# Fitting a nanobody to a charged helical surface

The target, a DUF465 domain-containing protein from a Deltaproteobacteria bacterium, presents helices in which leucines and alanines lie among glutamates, lysines and arginines. The chemical problem is to cover the greasy patches without burying their charged neighbours unpaired. Nothing here was measured: the structures and all effects on binding are computed.

Target sequence: MGTKQAREGDGVNEATQHRVEELRGEIARKHKELDDLLLRSETLHPSAYAALRGELEEEIEKRQAELQSLTAVAG

Starting nanobody: QVQLVESGGGLVQAGGSLRLSCAASGSLSGINAMGWYRQAPGKERELVAAIGKYGKGFYADSVKGRFTISRDNAKNTVYLQMNSLKPEDTAVYYCNFLRMIRRGDGIDFEHYWGKGTPVTVSS

Predicted complex (target, then binder):
């Protein structure tokens, strides 16, 4: 019973794991960009800062949604 | 060399409308925010409006409800629709493109400015 080899799913699982790692890295970089933007926000008009912050937040949200879908399946 | 070129300024009566446009003259990619500033004689330059690449606009209180900023990302062009113009809107209007760039492990900003387009609102 416990000697069955499962080979057909390895490539799919590896591709999914690679995408999960990419998304986590991208999200971390975007959070660092938000921190850096806040540190530099005194050099920007508040409305320019708000426009840039909103862009980064949307990019994080999209990536978090994809990550959630992939990790909910992988479980 | 990239230059921003404004158009659409001029003389208009109070209550009238103008539409400003601003486009880059060369190849320019990765623009995060576009905006309009204005400067009246003897006054500091002030932001009028800014817009991010996903289309959300941000406005100075003095123009909310009267002015609308928009952008066409494919044309690298920003617009300012100015309605219900008042004499206090008289100024030279400047467009600004803002790019975030990576600098080591931080960020910096590149600003591109137009030469300005005069707007005069007569009473």

Numbering runs sequentially along each chain and follows no antibody scheme. All mutations are in the binder, and each trial is compared with the working design, the best so far.

## Trial 1: Y54N+F58K+L98W

The predicted effect of Y54N+F58K+L98W on binding is strongly negative. In the starting binder, Tyr54 (CDR2) lies along target Glu55, Glu58 and Glu59, Phe58 (CDR2) covers target Ser47, Ala50 and Ala51, and Leu98 (CDR3) meets target Leu52. The variant has no reliable pose, and the blame cannot be divided.

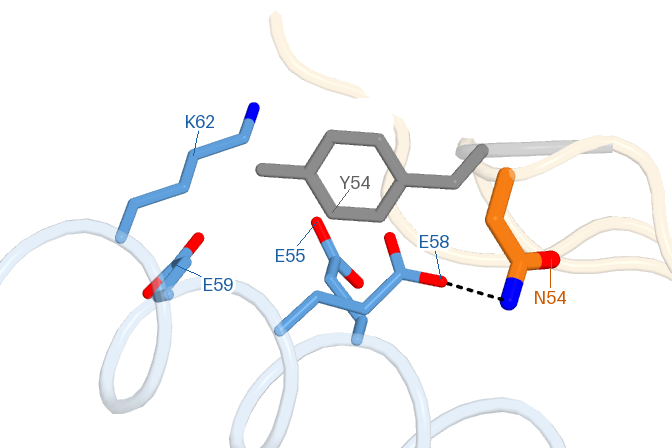
Y54N beside target Glu55, Glu58, Glu59 and Lys62, with the old side chain gray, the new one orange and target residues blue. Throughout, dashed lines are the polar contacts of just the one model drawn; some don't hold up in repeat predictions, and the text doesn't count them.

## Trial 2: I51L+I107N

Evaluated for binding, I51L+I107N is predicted to be unfavorable. Binder Ile51 (CDR2) only grazes the target, whereas Ile107 (CDR3) rests against target Asp36 and Leu37. Losing that nonpolar cover is a plausible cause, but the pose is uncertain and neither mutation is isolated.

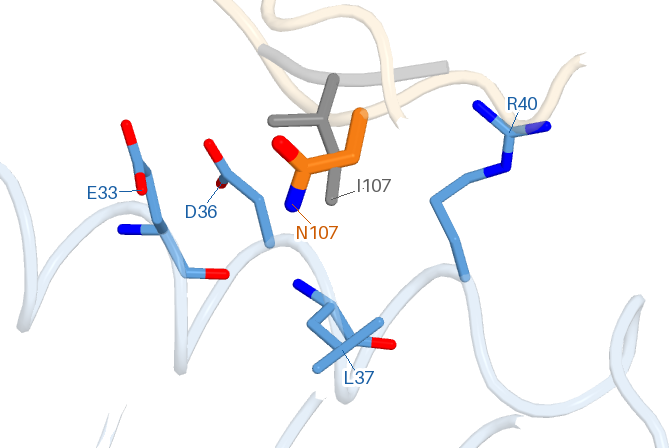
I107N, laid onto the earlier pose, near target Glu33, Asp36, Leu37 and Arg40.

## Trial 3: N32R

Swapped into the working design, N32R is expected to impair binding. Binder Asn32 (CDR1) touches target Leu52 and hydrogen-bonds to Glu55. Arginine could in principle pair with that glutamate, but no dependable pose emerges; it may be too long for the space.

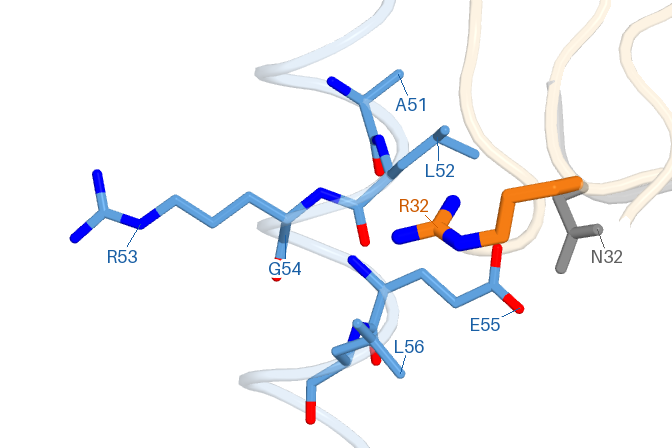
N32R, laid onto the earlier pose, near target Ala51, Leu52, Glu55 and Leu56.

## Trial 4: Y54D

The binder bearing Y54D is predicted to stick less well than the working design. Binder Tyr54 hydrogen-bonds to target Glu59 within a cluster of glutamates. Aspartate gives up the ring and brings a negative charge toward them, a likely mismatch, though its placement is unresolved.

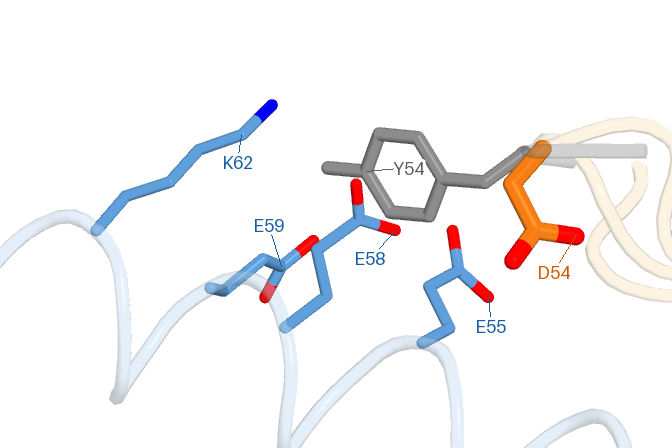
Y54D beside target Glu55, Glu58, Glu59 and Lys62.

## Trial 5: K53I+Y54L+G106D

The computed effect of K53I+Y54L+G106D on binding is positive. In CDR2, Ile53 trades the lysine's salt bridges with target Glu55 and Glu59 for a backbone hydrogen bond to Glu55, while Leu54 still touches Glu55 and Glu58 but loses Glu59. Binder Asp106 (CDR3) sits near the like charge of target Asp36.

These changes do not readily explain a gain. A shift in CDR1 may contribute, as binder Ile31 settles against target Leu52, Glu55 and Glu59 while Asn32 withdraws. All three mutations are carried forward.

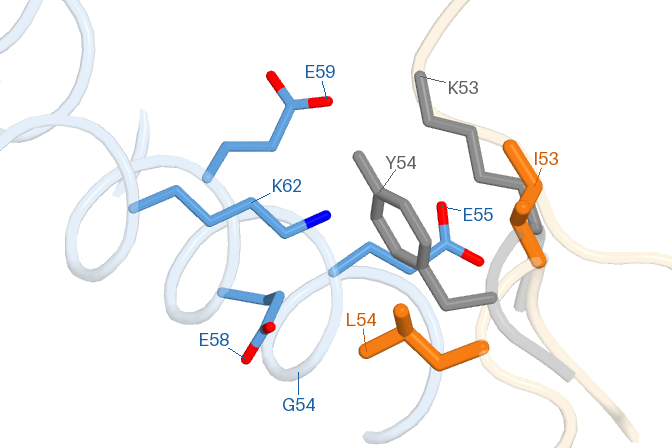
Y54L and K53I near target Glu55, Glu58, Glu59 and Lys62.

## Trial 6: A33I+I53K

For A33I+I53K, the predicted verdict on binding is favorable. Binder Ala33 (CDR1) scarcely reaches the target, but isoleucine fits against target Ala48, Ala51 and Leu52. The restored binder Lys53 keeps the backbone bond to target Glu55 without regaining its salt bridges. Filling the nonpolar patch is the likelier explanation, although the mutations are not separated. Both join the working design.

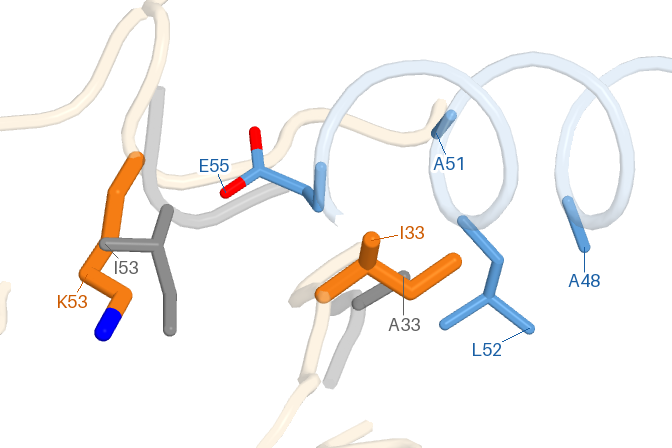
A33I and I53K near target Ala48, Ala51, Leu52 and Glu55.

## Trial 7: K53Y+L54K

Introducing K53Y+L54K leaves predicted binding about the same. Binder Tyr53 retains the backbone bond to target Glu55, which needs no particular side chain. Binder Lys54 touches target Glu58, loses Glu55 and forms no salt bridge, so an opposite charge nearby does not guarantee pairing. The working design is unchanged.

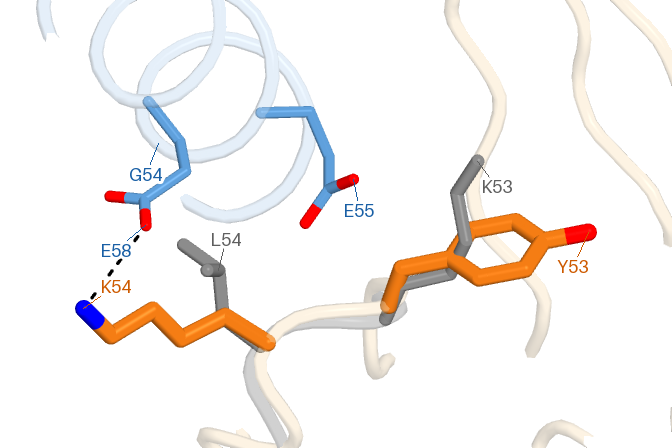
L54K and K53Y near target Gly54, Glu55 and Glu58.

## Trial 8: L54Y

With L54Y, the binder is expected to hold the target better than the working design does. Like leucine, binder Tyr54 contacts target Glu55 and Glu58, but it also reaches Glu59 and Lys62 and hydrogen-bonds to Glu59. Its ring can lie along the carbon stems of charged side chains while its hydroxyl meets a carboxylate, which probably explains the gain. Tyr54 is kept.

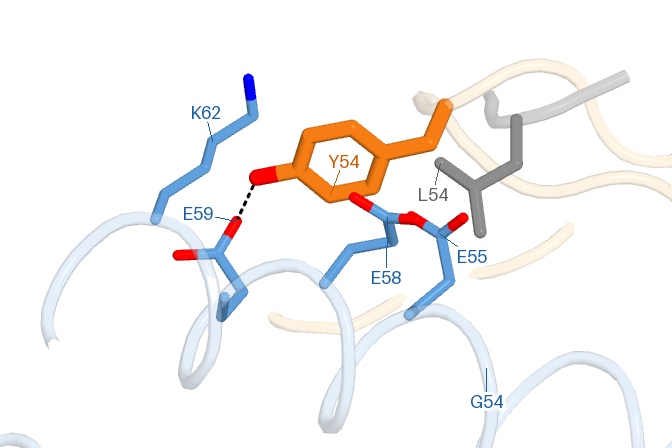
L54Y beside target Glu55, Glu58, Glu59 and Lys62.

## Trial 9: G52H+D108W

The modelled effect of G52H+D108W on binding is strongly negative. Binder His52 (CDR2) adds contact with target Ala51 and a hydrogen bond to Glu55. However, Trp108 (CDR3) forfeits the aspartate's salt bridge to target Arg40, and binder Ile31 leaves target Leu56 and Glu59. The new contacts apparently fail to repay these losses.

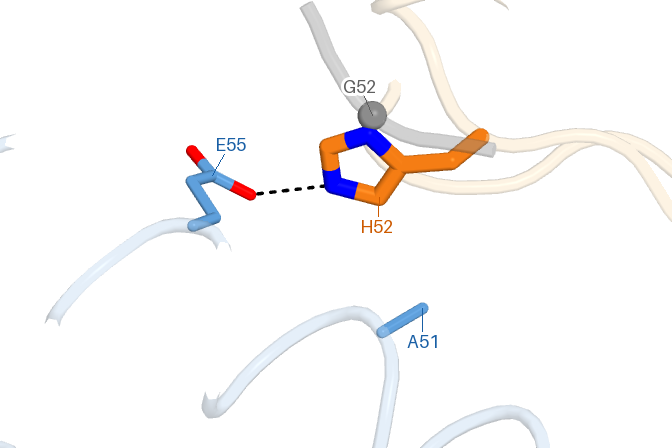
G52H beside target Ala51 and Glu55.

## Trial 10: I31K+F58V

Assessed computationally, I31K+F58V is very unfavorable for binding. Binder Lys31 stays against target Leu56 and gains salt bridges to Glu33 and Glu59, but approaches the positive Lys30. The smaller binder Val58 touches target Ser47 and Ala51 but loses Ala50, and binder Tyr54 loses its bond to target Glu59. Added salt bridges may not offset disturbed packing.

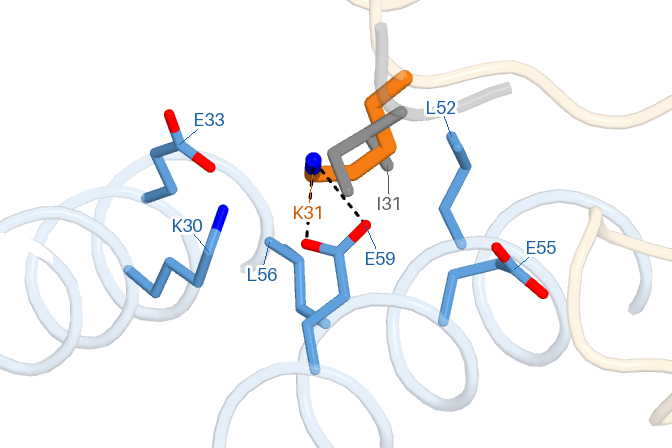
I31K among target Lys30, Glu33, Leu56 and Glu59.

## Trial 11: I33V+F58W+D108E

Placed in the working design, I33V+F58W+D108E is predicted to impair binding severely. Binder Val33 no longer reaches target Ala48, and binder Glu108, despite keeping the charge, loses the salt bridge to target Arg40. Binder Trp58 still covers target Ala50 and Ala51 and adds Ser47. Side-chain length may matter even in conservative swaps, though none is tested alone.

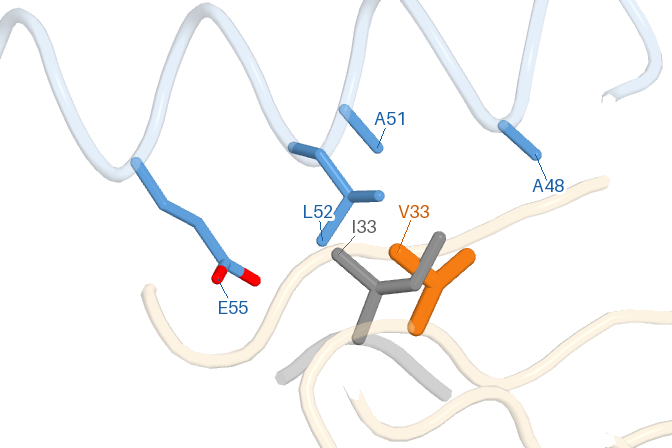
I33V near target Ala48, Ala51, Leu52 and Glu55.

## Trial 12: F109T

The binder bearing F109T is expected to stick far less well than the working design. Binder Phe109 (CDR3) nestles among target Leu37, Arg40, Leu44 and Leu52. Small, polar threonine probably cannot fill this mostly hydrophobic hollow, and the variant finds no convincing pose.

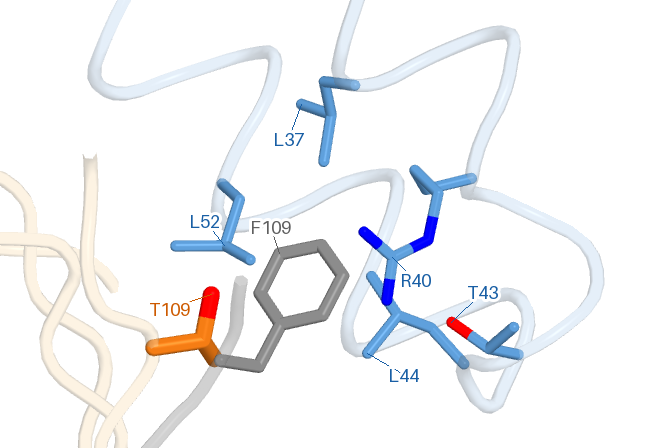
F109T, laid onto the earlier pose, among target Leu37, Arg40, Leu44 and Leu52.

## Trial 13: F58M+I107Y

The predicted effect of F58M+I107Y on binding is sharply negative. Binder Met58 preserves contact with target Ala50 and Ala51. Binder Tyr107 hydrogen-bonds to target Glu33 but abandons Leu37, while binder Arg102 loses its salt bridge to Glu33 and Met100 leaves target Leu56. The tyrosine may disrupt its CDR3 neighbours, though methionine could share the blame.

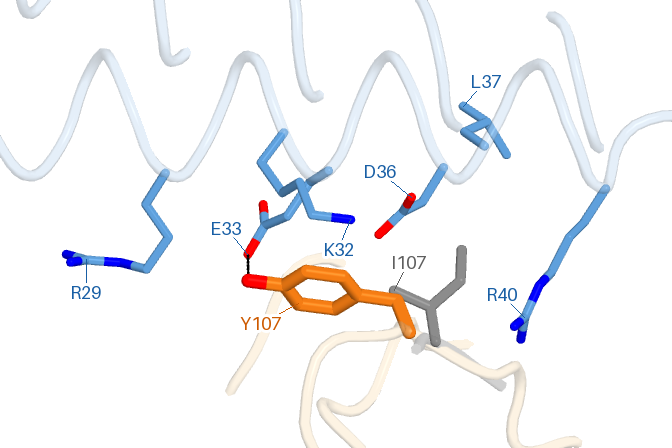
I107Y near target Glu33, Asp36, Leu37 and Arg40.

## Trial 14: K53N+Y54N+D105E

When K53N+Y54N+D105E is evaluated for binding, the prediction is unfavorable. Binder Asn53 and Glu105 (CDR3) retain backbone bonds to target Glu55 and Lys32, respectively. Binder Asn54 hydrogen-bonds to target Glu58 but falls short of Glu59 and Lys62, making the lost tyrosine the likeliest cause.

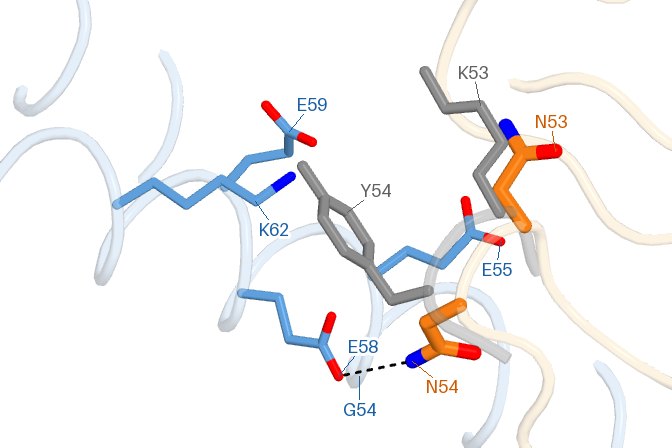
Y54N and K53N near target Glu55, Glu58, Glu59 and Lys62.

## Trial 15: G52W+F58Y

Swapping in G52W+F58Y greatly weakens predicted binding. Binder Gly52 lies just short of target Glu55, and Phe58 covers target Ala50 and Ala51. Tryptophan may crowd the former spot, or a hydroxyl may suit the alanines poorly; without a trustworthy pose, both remain guesses.

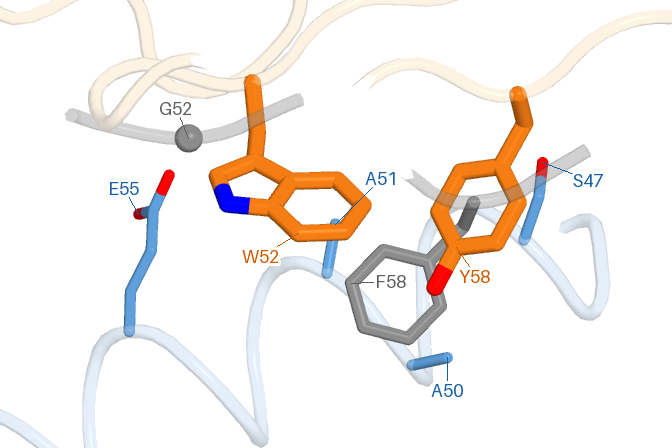
F58Y and G52W near target Ser47, Ala50, Ala51 and Glu55.

## Trial 16: I31W+I107Q

Carrying I31W+I107Q, the binder is predicted to hold on far worse than the working design. Binder Ile31 rests against target Leu56 and Glu59, and Ile107 against target Asp36, Leu37 and Arg40. Extra bulk at one site or polarity at the other could spoil the fit, but the pose is undetermined.

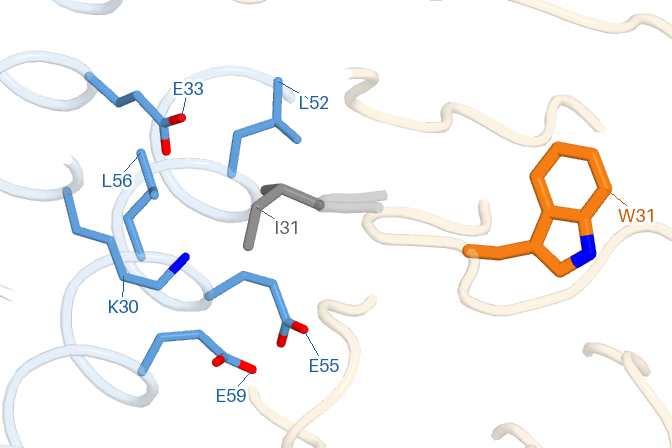
I31W, laid onto the earlier pose, near target Lys30, Glu33, Leu56 and Glu59.

## Trial 17: N32Y+F109R

The expected effect of N32Y+F109R on binding is strongly negative, with no credible pose. Binder Asn32 now only brushes the target, whereas Phe109 fills the leucine-lined hollow. Arginine would put a positive charge there beside target Arg40, a plausible problem, though the added bulk of binder Tyr32 may also count.

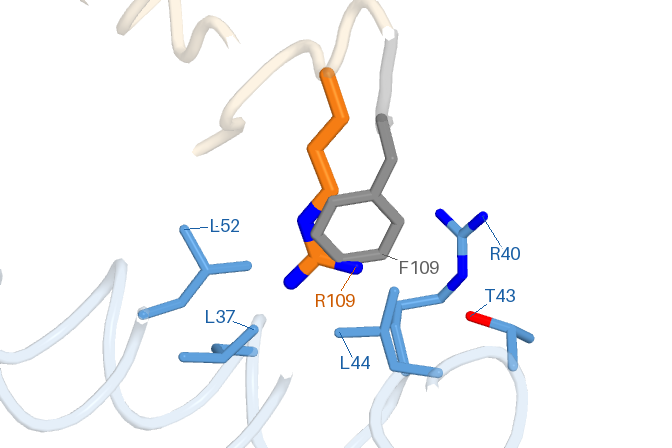
F109R, laid onto the earlier pose, among target Leu37, Arg40, Leu44 and Leu52.

## Trial 18: I33V+Y54E+F109Q

For I33V+Y54E+F109Q, the computed call on binding is highly unfavorable. The mutations shorten the side chain facing target Ala48, bring an acid toward the target's glutamates and remove the ring from its hydrophobic hollow. Any could contribute, and no pose is firm enough to say which.

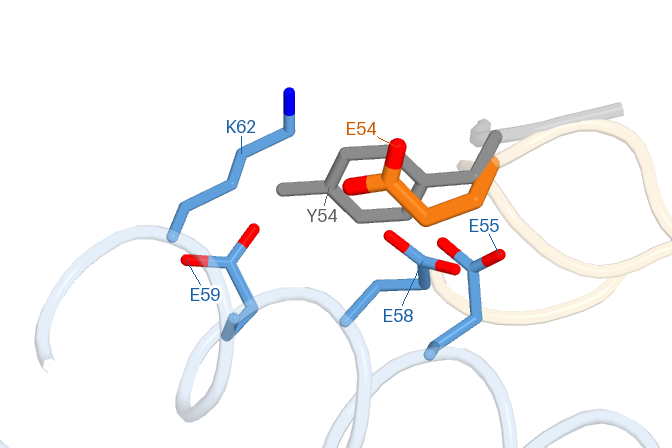
Y54E, laid onto the earlier pose, beside target Glu55, Glu58, Glu59 and Lys62.

## The resulting design

The best design overall comes from trial 8 and is predicted to bind far better than the start, with a confidently modelled interface. Because binder Lys53 and Tyr54 are restored, it differs only by A33I+G106D. Neither mutation is tested alone: Ile33 adds clear nonpolar contact, while the contacts show no benefit from Asp106.

Final nanobody: QVQLVESGGGLVQAGGSLRLSCAASGSLSGINIMGWYRQAPGKERELVAAIGKYGKGFYADSVKGRFTISRDNAKNTVYLQMNSLKPEDTAVYYCNFLRMIRRGDDIDFEHYWGKGTPVTVSS

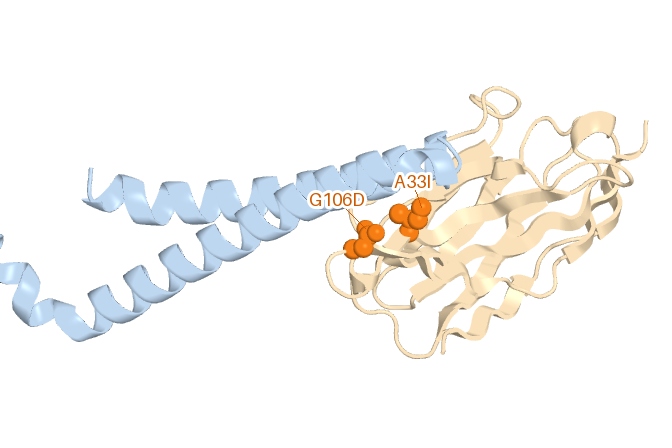
The whole final complex, with the target pale blue, the binder pale orange and side chains that differ from the start as orange spheres.

## What this target wants

The predictions favor nonpolar side chains of matching size over the target's leucines and alanines. The clearest case is binder Phe109, among target Leu37, Leu44 and Leu52. Binder Ile31, Ile33, Phe58, Leu98, Met100 and Ile107 extend this cover, although their individual contributions are not isolated.

At the charged rim, the predictions favor binder Tyr54 along target Glu55, Glu58, Glu59 and Lys62. The best model also pairs binder Asp108 with target Arg40 and binder Arg102 with target Glu33. Binder positions 53 and 105 bond through their backbones and appear less demanding.

The predictions argue against an acid at binder position 54, polar replacements at 107 or 109, and probably bulky residues at 32 or 52. They also discourage trading established packing for an extra hydrogen bond or salt bridge.